Target: DnaJ homolog subfamily B member 8-like isoform X2, from lamiids.

Target sequence: MESSRGPPSYYSILGVNAESSDEEIRRAYLKLAMQWHPDKWTKNPTQLGEAKQKFQQIQEAYLVLSDHSKRTMYNAGAYDLDEDNEEIEVGVCLECPDLNY

Starting binder sequence: SDDTDELVERLIDEIFDFMDEYIGEEDEDSTEIIELYLRLIDLLREARRKGVPREVFIRVLERLREIKGIDDLKEIIRILESIIRDLERAISQ

Predicted structure:
């Protein structure tokens, strides 16, 4: 367990804070999604693996923080119980079937 | 065909170049443009998988290049939305 602040929050993964509006969260997500989109890195095989991992982290954070119900549960600590190991069971992108890399 | 695969890769490369112009902007229109470009990338991949004819991708490339000289962000949004609508229609056929 990290002594300074514990595991990185979804807010820190997106570079926003817990008071951030839906629009600020969306804007932060879109800029990170652009930066780490796997299609940007297909010609950089040494970095493609890192890009896929970061993109997955960003998507997971956004999936929780962009859904009011999930964000409320996350803020209340419900997501920290059994899924603190950063394996949120969302399986696939509900809006983007080809993001199921 | 393999020519279509190269065209789609070229489209995606050009879209990333276009998005770079907006990465430092914080206004609502610039954010919308980035979102539309990201959606367009995903639609281009889907259209290719669905066998959309090569001529559709050529038209998308031509229309994307028209954006280069446009300063009005709302006009860029309208063009991107039009391209997306045309792609969605082609996928449905």
């Amino acid at each position: 367990m990290e002594s300074s602040r514990g595991p990185p929050s979804y807010y820190s993964i997106l570079g926003v804070n817990a008071e951030s509006s839906d629009e600020e969260i969306r804007r932060a997500y879109l800029k990170l999604a652009m930066q780490w989109h796997p299609d940007k890195w297909t010609k950089n095989p040494t970095q493609l693996g890192e890009a896929k991992q970061k993109f997955q982290q960003i998507q997971e954070a956004y999936l929780v923080l962009s859904d009011h119900s999930k964000r409320t549960m996350y803020n209340a600590g419900a997501y920290d119980l059994d899924e603190d190991n950063e394996e949120i069971e969302v399986g696939v992108c509900l809006e983007c079937p080809d993001l199921n890399y | 065909s393999d020519d279509t695969d190269e065209l789609v890769e070229r489209l995606i490369d050009e879209i990333f170049d276009f998005m770079d112009e907006y990465i430092g902007e914080e206004d609502e229109d610039s954010t919308e443009i980035i979102e539309l470009y990201l959606r367009l990338i995903d639609l281009l991949r889907e259209a290719r998988r669905k066998g959309v004819p090569r001529e559709v991708f050529i038209r998308v490339l031509e229309r994307l290049r028209e954006i280069k000289g446009i300063d009005d962000l709302k006009e860029i949004i309208r063009i991107l939305e039009s391209i997306i609508r045309d792609l969605e229609r082609a996928i449905s056929q």

All structures and binding changes described here are computed predictions, not measurements.

## Candidate 1: E25I+E26D

Incorporating E25I+E26D is predicted to leave affinity about level with the parent sequence, the best design so far and initially the starting binder. Binder loop position 25 loses its backbone hydrogen bond to target K31, D26 stays peripheral, and binder I34 leaves target L30. The lost contacts appear dispensable here, but neither swap is kept.

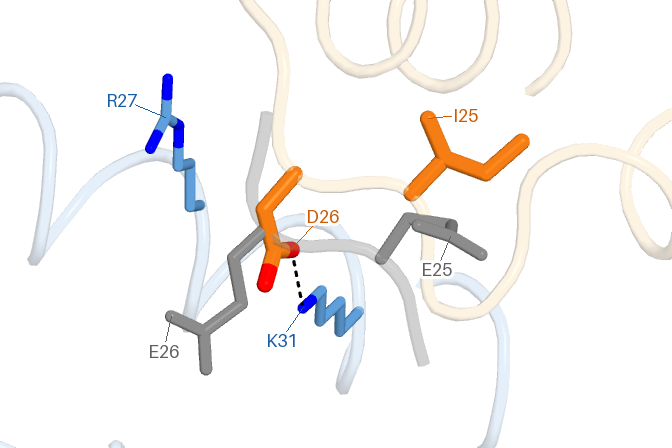
E25I+E26D near target R27 and K31, with old side chains gray, new ones orange and target residues blue. Only one of the repeated predictions is pictured each time, with dashes for its possible hydrogen bonds; the description keeps to bonds found in a majority of the models.

## Candidate 2: M19L+R45Y

Against the parent sequence, the M19L+R45Y variant is predicted to bind more weakly. Binder L19 still meets target M34, although binder L38 no longer does. In helix 2, Y45 replaces a salt bridge to target D39 with a hydrogen bond and packing against target D39 and N100, which may not repay the lost charge pair.

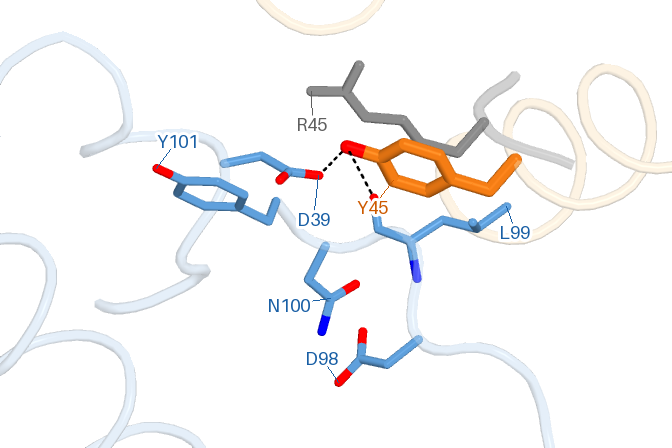
R45Y beside target D39 and the stretch from D98 to Y101.

## Candidate 3: E35N+L38R

With E35N+L38R, the modelled complex seems far more loosely bound. In the parent's helix 2, E35 pairs with target R26 and rests against target L30, while L38 covers target A33 and M34. The variant cannot be placed reliably, but removing an acid and putting a charge against a nonpolar patch could both contribute.

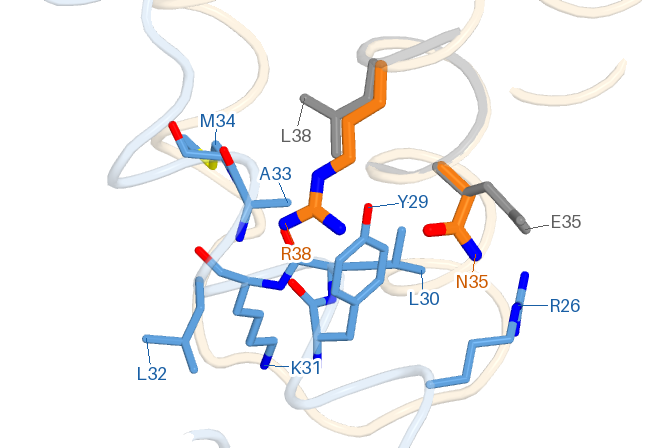
E35N+L38R overlaid on the parent's pose, near target R26, L30, A33 and M34.

## Candidate 4: F16E+D42N

Computationally, the binder carrying F16E+D42N binds much less favorably than the parent sequence. In helix 1, F16 originally lies against target H37, D39 and K40, whereas binder D42 only grazes H37. No dependable binding geometry emerges. Glutamate plausibly sacrifices aromatic packing and repels target D39, although its effect is not isolated.

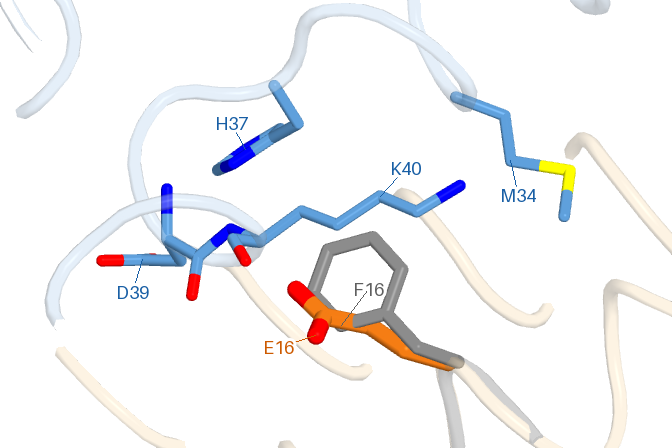
F16E overlaid on the parent's pose, among target M34, H37, D39 and K40.

## Candidate 5: D20W+E25N

Incorporating D20W+E25N is expected to reduce affinity sharply. Binder D20 sits at the edge of target M34 and K40, and tryptophan there settles against M34. Binder position 25 loses its backbone hydrogen bond to target K31, as it did without evident cost in candidate 1. These contacts do not explain so large a decline.

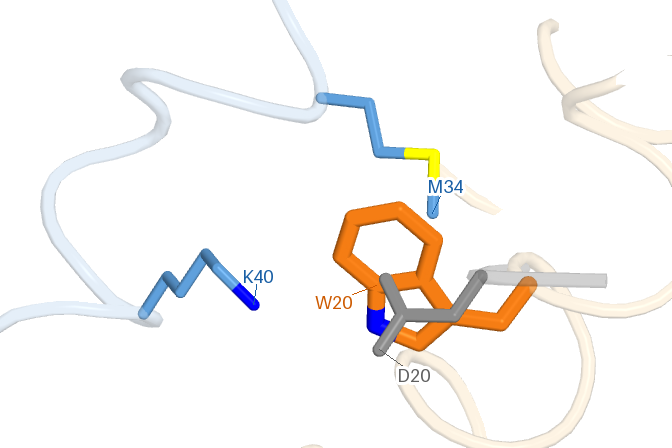
D20W beside target M34 and K40.

## Candidate 6: E25Q+L38F

Relative to the parent sequence, E25Q+L38F gives weaker predicted binding. Binder F38 adds target L30 and H37 to leucine's contacts with A33 and M34, and binder E26 and T31 also gain contacts. However, Q25 releases target K31, and the salt bridge from binder D13 to target K43 disappears. The larger ring may shift how the binder sits.

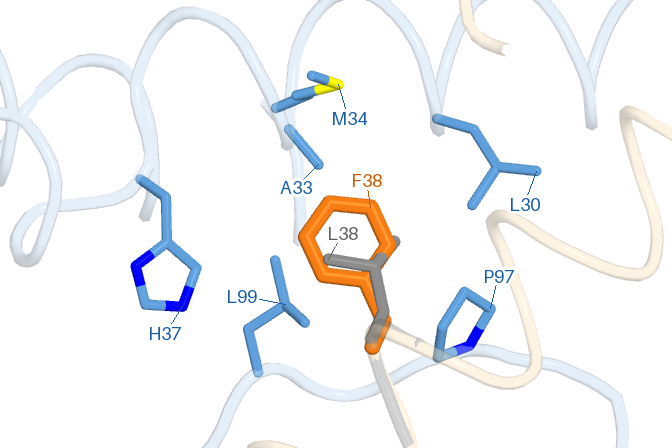
L38F near target L30, A33, M34 and H37, with the parent overlaid on the new pose.

## Candidate 7: E25P+I34A

With E25P+I34A, the predicted complex appears more loosely bound. Binder P25 lacks the backbone hydrogen bond to target K31, and A34 in helix 2 scarcely reaches target L30, where isoleucine rested. Reduced nonpolar coverage, a stiffer loop or both could be responsible.

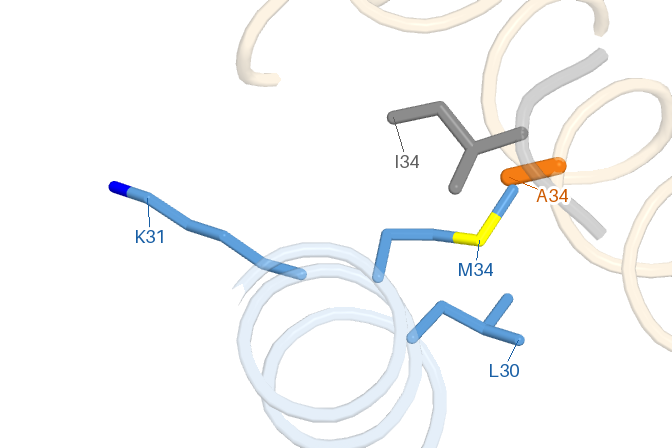
I34A facing target L30, K31 and M34.

## Candidate 8: L11S+I41L

Computationally, the binder carrying L11S+I41L binds more favorably than the parent sequence. Binder position 11 has no persistent target contact before or after. In helix 2, I41 only skims target H37 and D39, whereas L41 fits against target M34 and H37, while binder I23 withdraws from M34. Leucine's shape may suit this patch better, but the gain belongs to the pair. Both swaps enter the parent sequence.

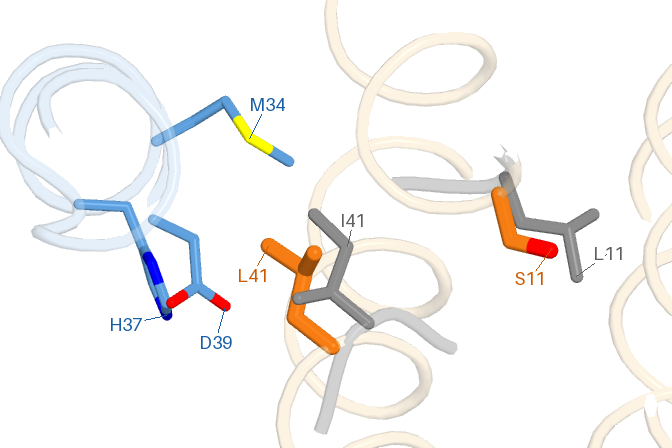
L11S+I41L, shown with target M34, H37 and D39.

## Candidate 9: I15M+E26Q

Incorporating I15M+E26Q is predicted to lower affinity. In the updated parent, binder E26 forms a salt bridge with target K31, whereas Q26 makes a backbone hydrogen bond to target R27. Binder position 15 loses a marginal contact with target M34. Neutralizing the loop acid may be costly, even though binder E28 gains a salt bridge to target R26.

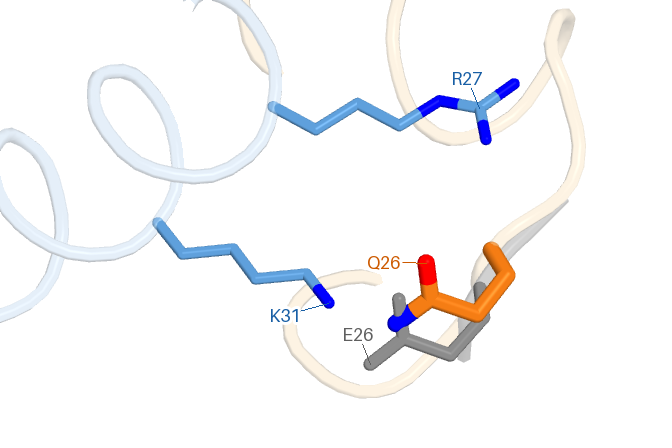
E26Q beside target R27 and K31.

## Candidate 10: T31I+D42E

Compared with the parent sequence, the T31I+D42E variant is predicted to bind more tightly. Binder I31 gives up threonine's hydrogen bond to target R27 but lies along both R27 and K31, whose hydrocarbon stems may favor a nonpolar partner. Binder position 42 loses its faint contact with target H37. The contributions are not separated, and both swaps are carried forward.

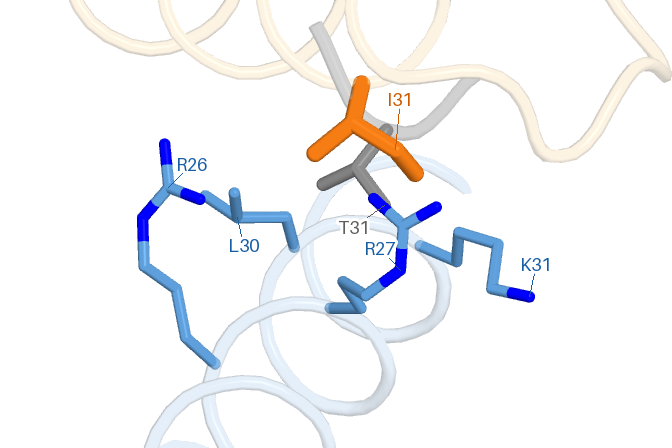
T31I among target R26, R27, L30 and K31.

## Candidate 11: L61K+R65F

With L61K+R65F, the modelled complex seems much more loosely bound. Neither helix 3 position holds a target contact before or after, yet binder E9, F16 and I31 lose contacts with target K43, M34 and K31, respectively. An indirect effect is plausible, perhaps because lysine disturbs the binder's own nonpolar packing.

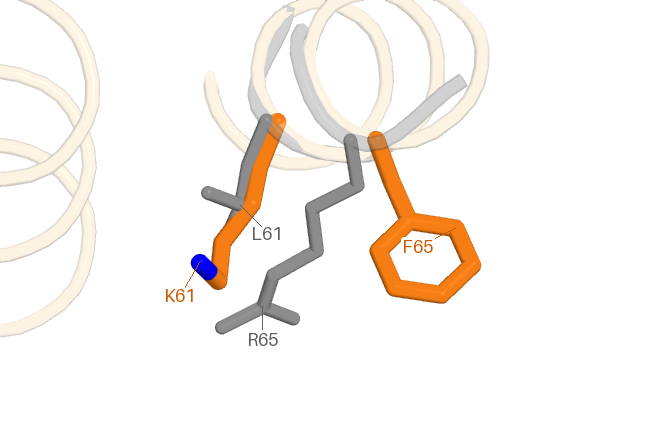
L61K+R65F, with the parent overlaid on the new pose and no target residue close enough to draw.

## Candidate 12: A47L+R65F

Computationally, the binder carrying A47L+R65F binds far less favorably than the parent sequence. Binder positions 47, in helix 2, and 65 both remain off the interface, so contacts offer no explanation. The bulkier leucine might crowd the binder's fold.

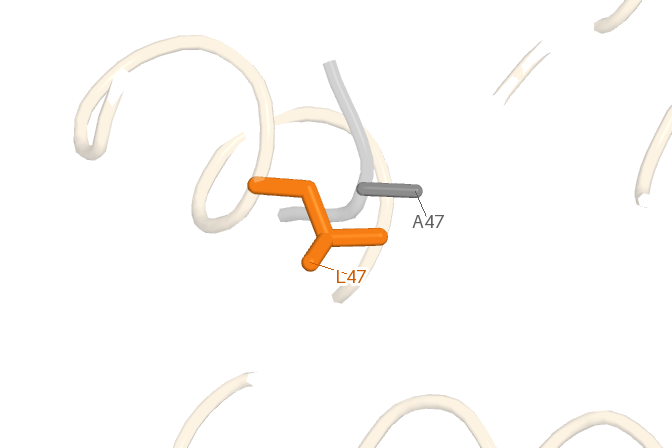
A47L, with no target residue near enough to show.

## Candidate 13: E32D+I34M

Incorporating E32D+I34M is expected to reduce affinity. Binder D32 retains the salt bridge to target R26, and the new methionine adds target K31 to isoleucine's contacts with target L30 and M34. Elsewhere, binder E9 loses its pairing with target K43. A shorter acid and a more flexible nonpolar side chain may reach their partners with poorer geometry.

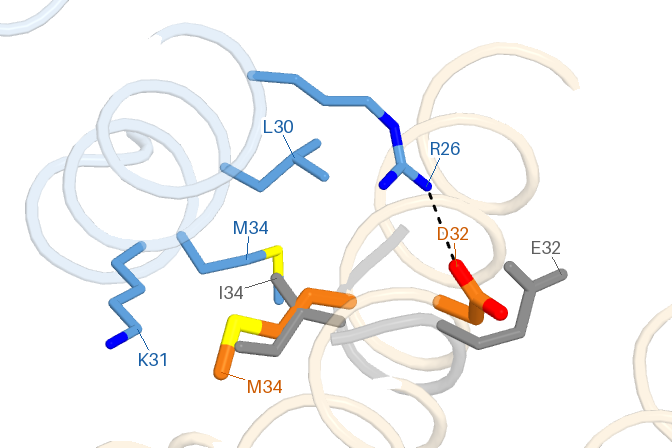
E32D+I34M facing target R26, L30, K31 and M34.

## Candidate 14: E25D+R65F

The E25D+R65F variant and the parent sequence are predicted to bind about equally. Binder E25 has no lasting target contact in this parent, while D25 leans against target K31, and F65 stays off the interface. R65F thus appears tolerable here, unless the two swaps offset each other. Neither is kept.

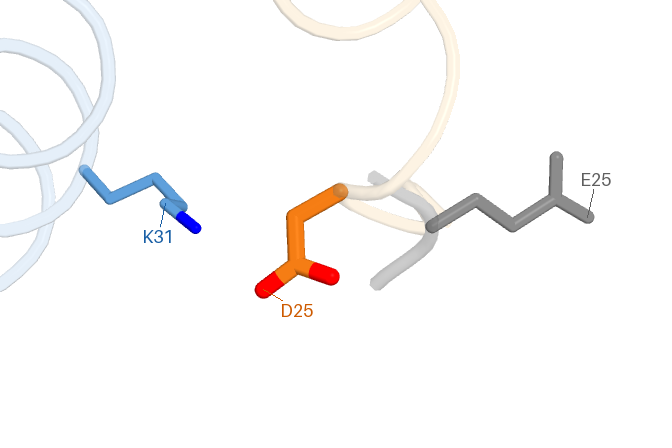
E25D beside target K31.

## Candidate 15: E32D+R65F

With E32D+R65F, the computed complex seems more loosely bound. Binder D32 still pairs with target R26 and F65 makes no lasting contact, but binder I31 separates from target K31. Both candidates containing E32D decline, suggesting that glutamate's reach matters, although neither tests that swap alone.

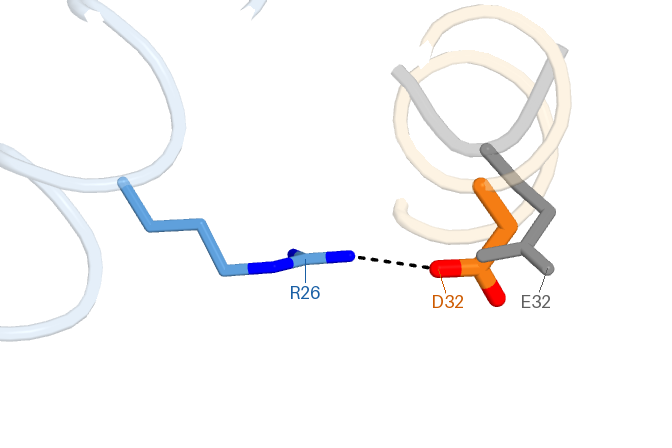
E32D beside target R26.

## Candidate 16: R65F+L73K

Computationally, the binder carrying R65F+L73K binds much less favorably than the parent sequence. Neither position engages the target before or after, yet binder E9 and D20 lose salt bridges to target K43 and K40, and binder F16 leaves target M34. Replacing a helix 4 leucine with a charge may unsettle the fold supporting helix 1.

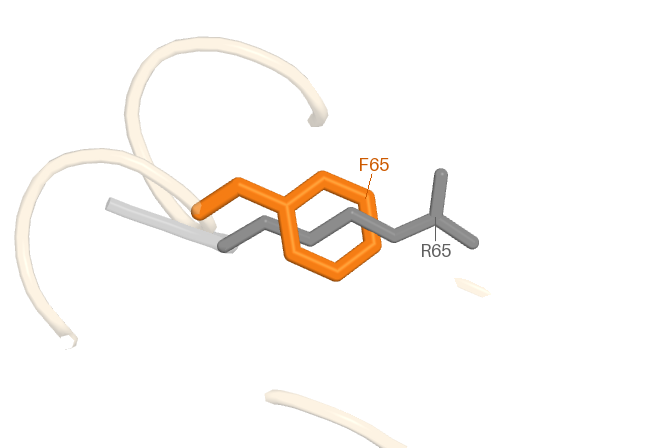
R65F, with no target residue within drawing range.

## Candidate 17: F16L+E28A

Incorporating F16L+E28A is predicted to weaken affinity. Binder L16 keeps phenylalanine's contacts with target D39 and K40 but misses M34 and H37. Binder A28 removes a likely repulsion with target E23, along with a salt bridge to target R27. Binder E9 and D13 also release target K43, and binder L38 leaves target M34. Both smaller side chains may contribute to this thinner interface.

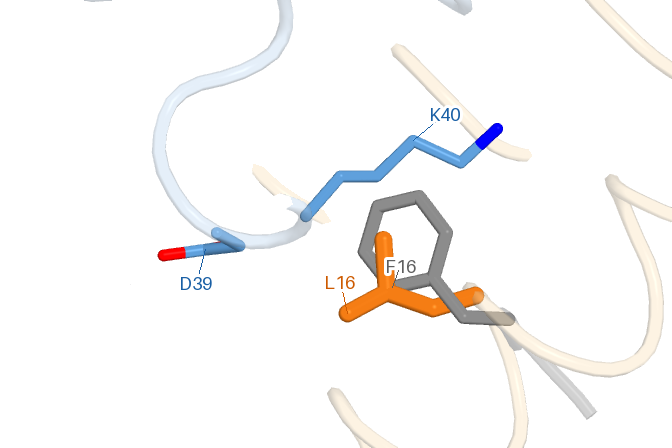
F16L near target D39 and K40, with the parent overlaid on the new pose.

## Resulting design

The best design is candidate 10, which carries L11S+T31I+I41L+D42E. It is predicted to bind better than the starting binder, and its interface is modelled with confidence.

Final binder sequence: SDDTDELVERSIDEIFDFMDEYIGEEDEDSIEIIELYLRLLELLREARRKGVPREVFIRVLERLREIKGIDDLKEIIRILESIIRDLERAISQ

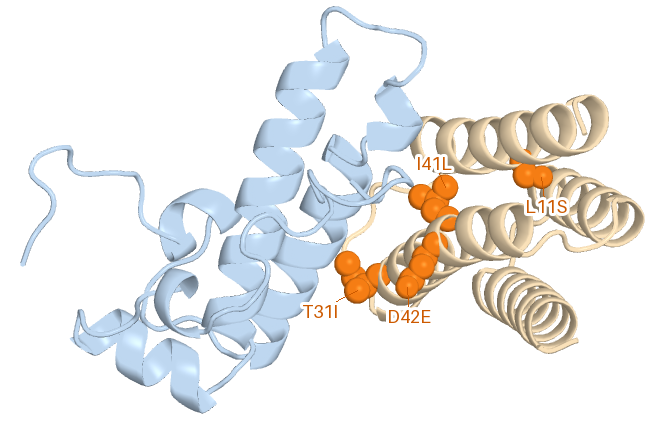
The whole final complex, with the target pale blue, the binder pale orange and the L11S+T31I+I41L+D42E side chains as orange spheres.

## What the target favors

The predictions favor a nonpolar center bordered by complementary charges, though every swap is judged as part of a pair. Binder helix 2 lays aliphatic I31, I34, L38 and L41 along target R27, L30, K31, A33, M34 and H37. Helix 1 adds M19 against target M34 and an aromatic F16 spanning target M34, H37, D39 and K40.

Around this center, binder glutamates 26, 28, 32 and 35 meet target R26, R27 and K31, while binder E9, D13 and D20 meet target K43 and K40. Binder R45 supplies a positive partner for target D39.

The predictions disfavor designs that put charge at binder positions 16 or 38, shrink 16 or 34, add aromatic bulk at 20 or 38, shorten E32, or neutralize the salt bridges. Extra contacts alone do not ensure better predicted binding. Away from the interface, the favored designs keep binder A47 small and L61 and L73 nonpolar, probably preserving the fold that presents the binding helices.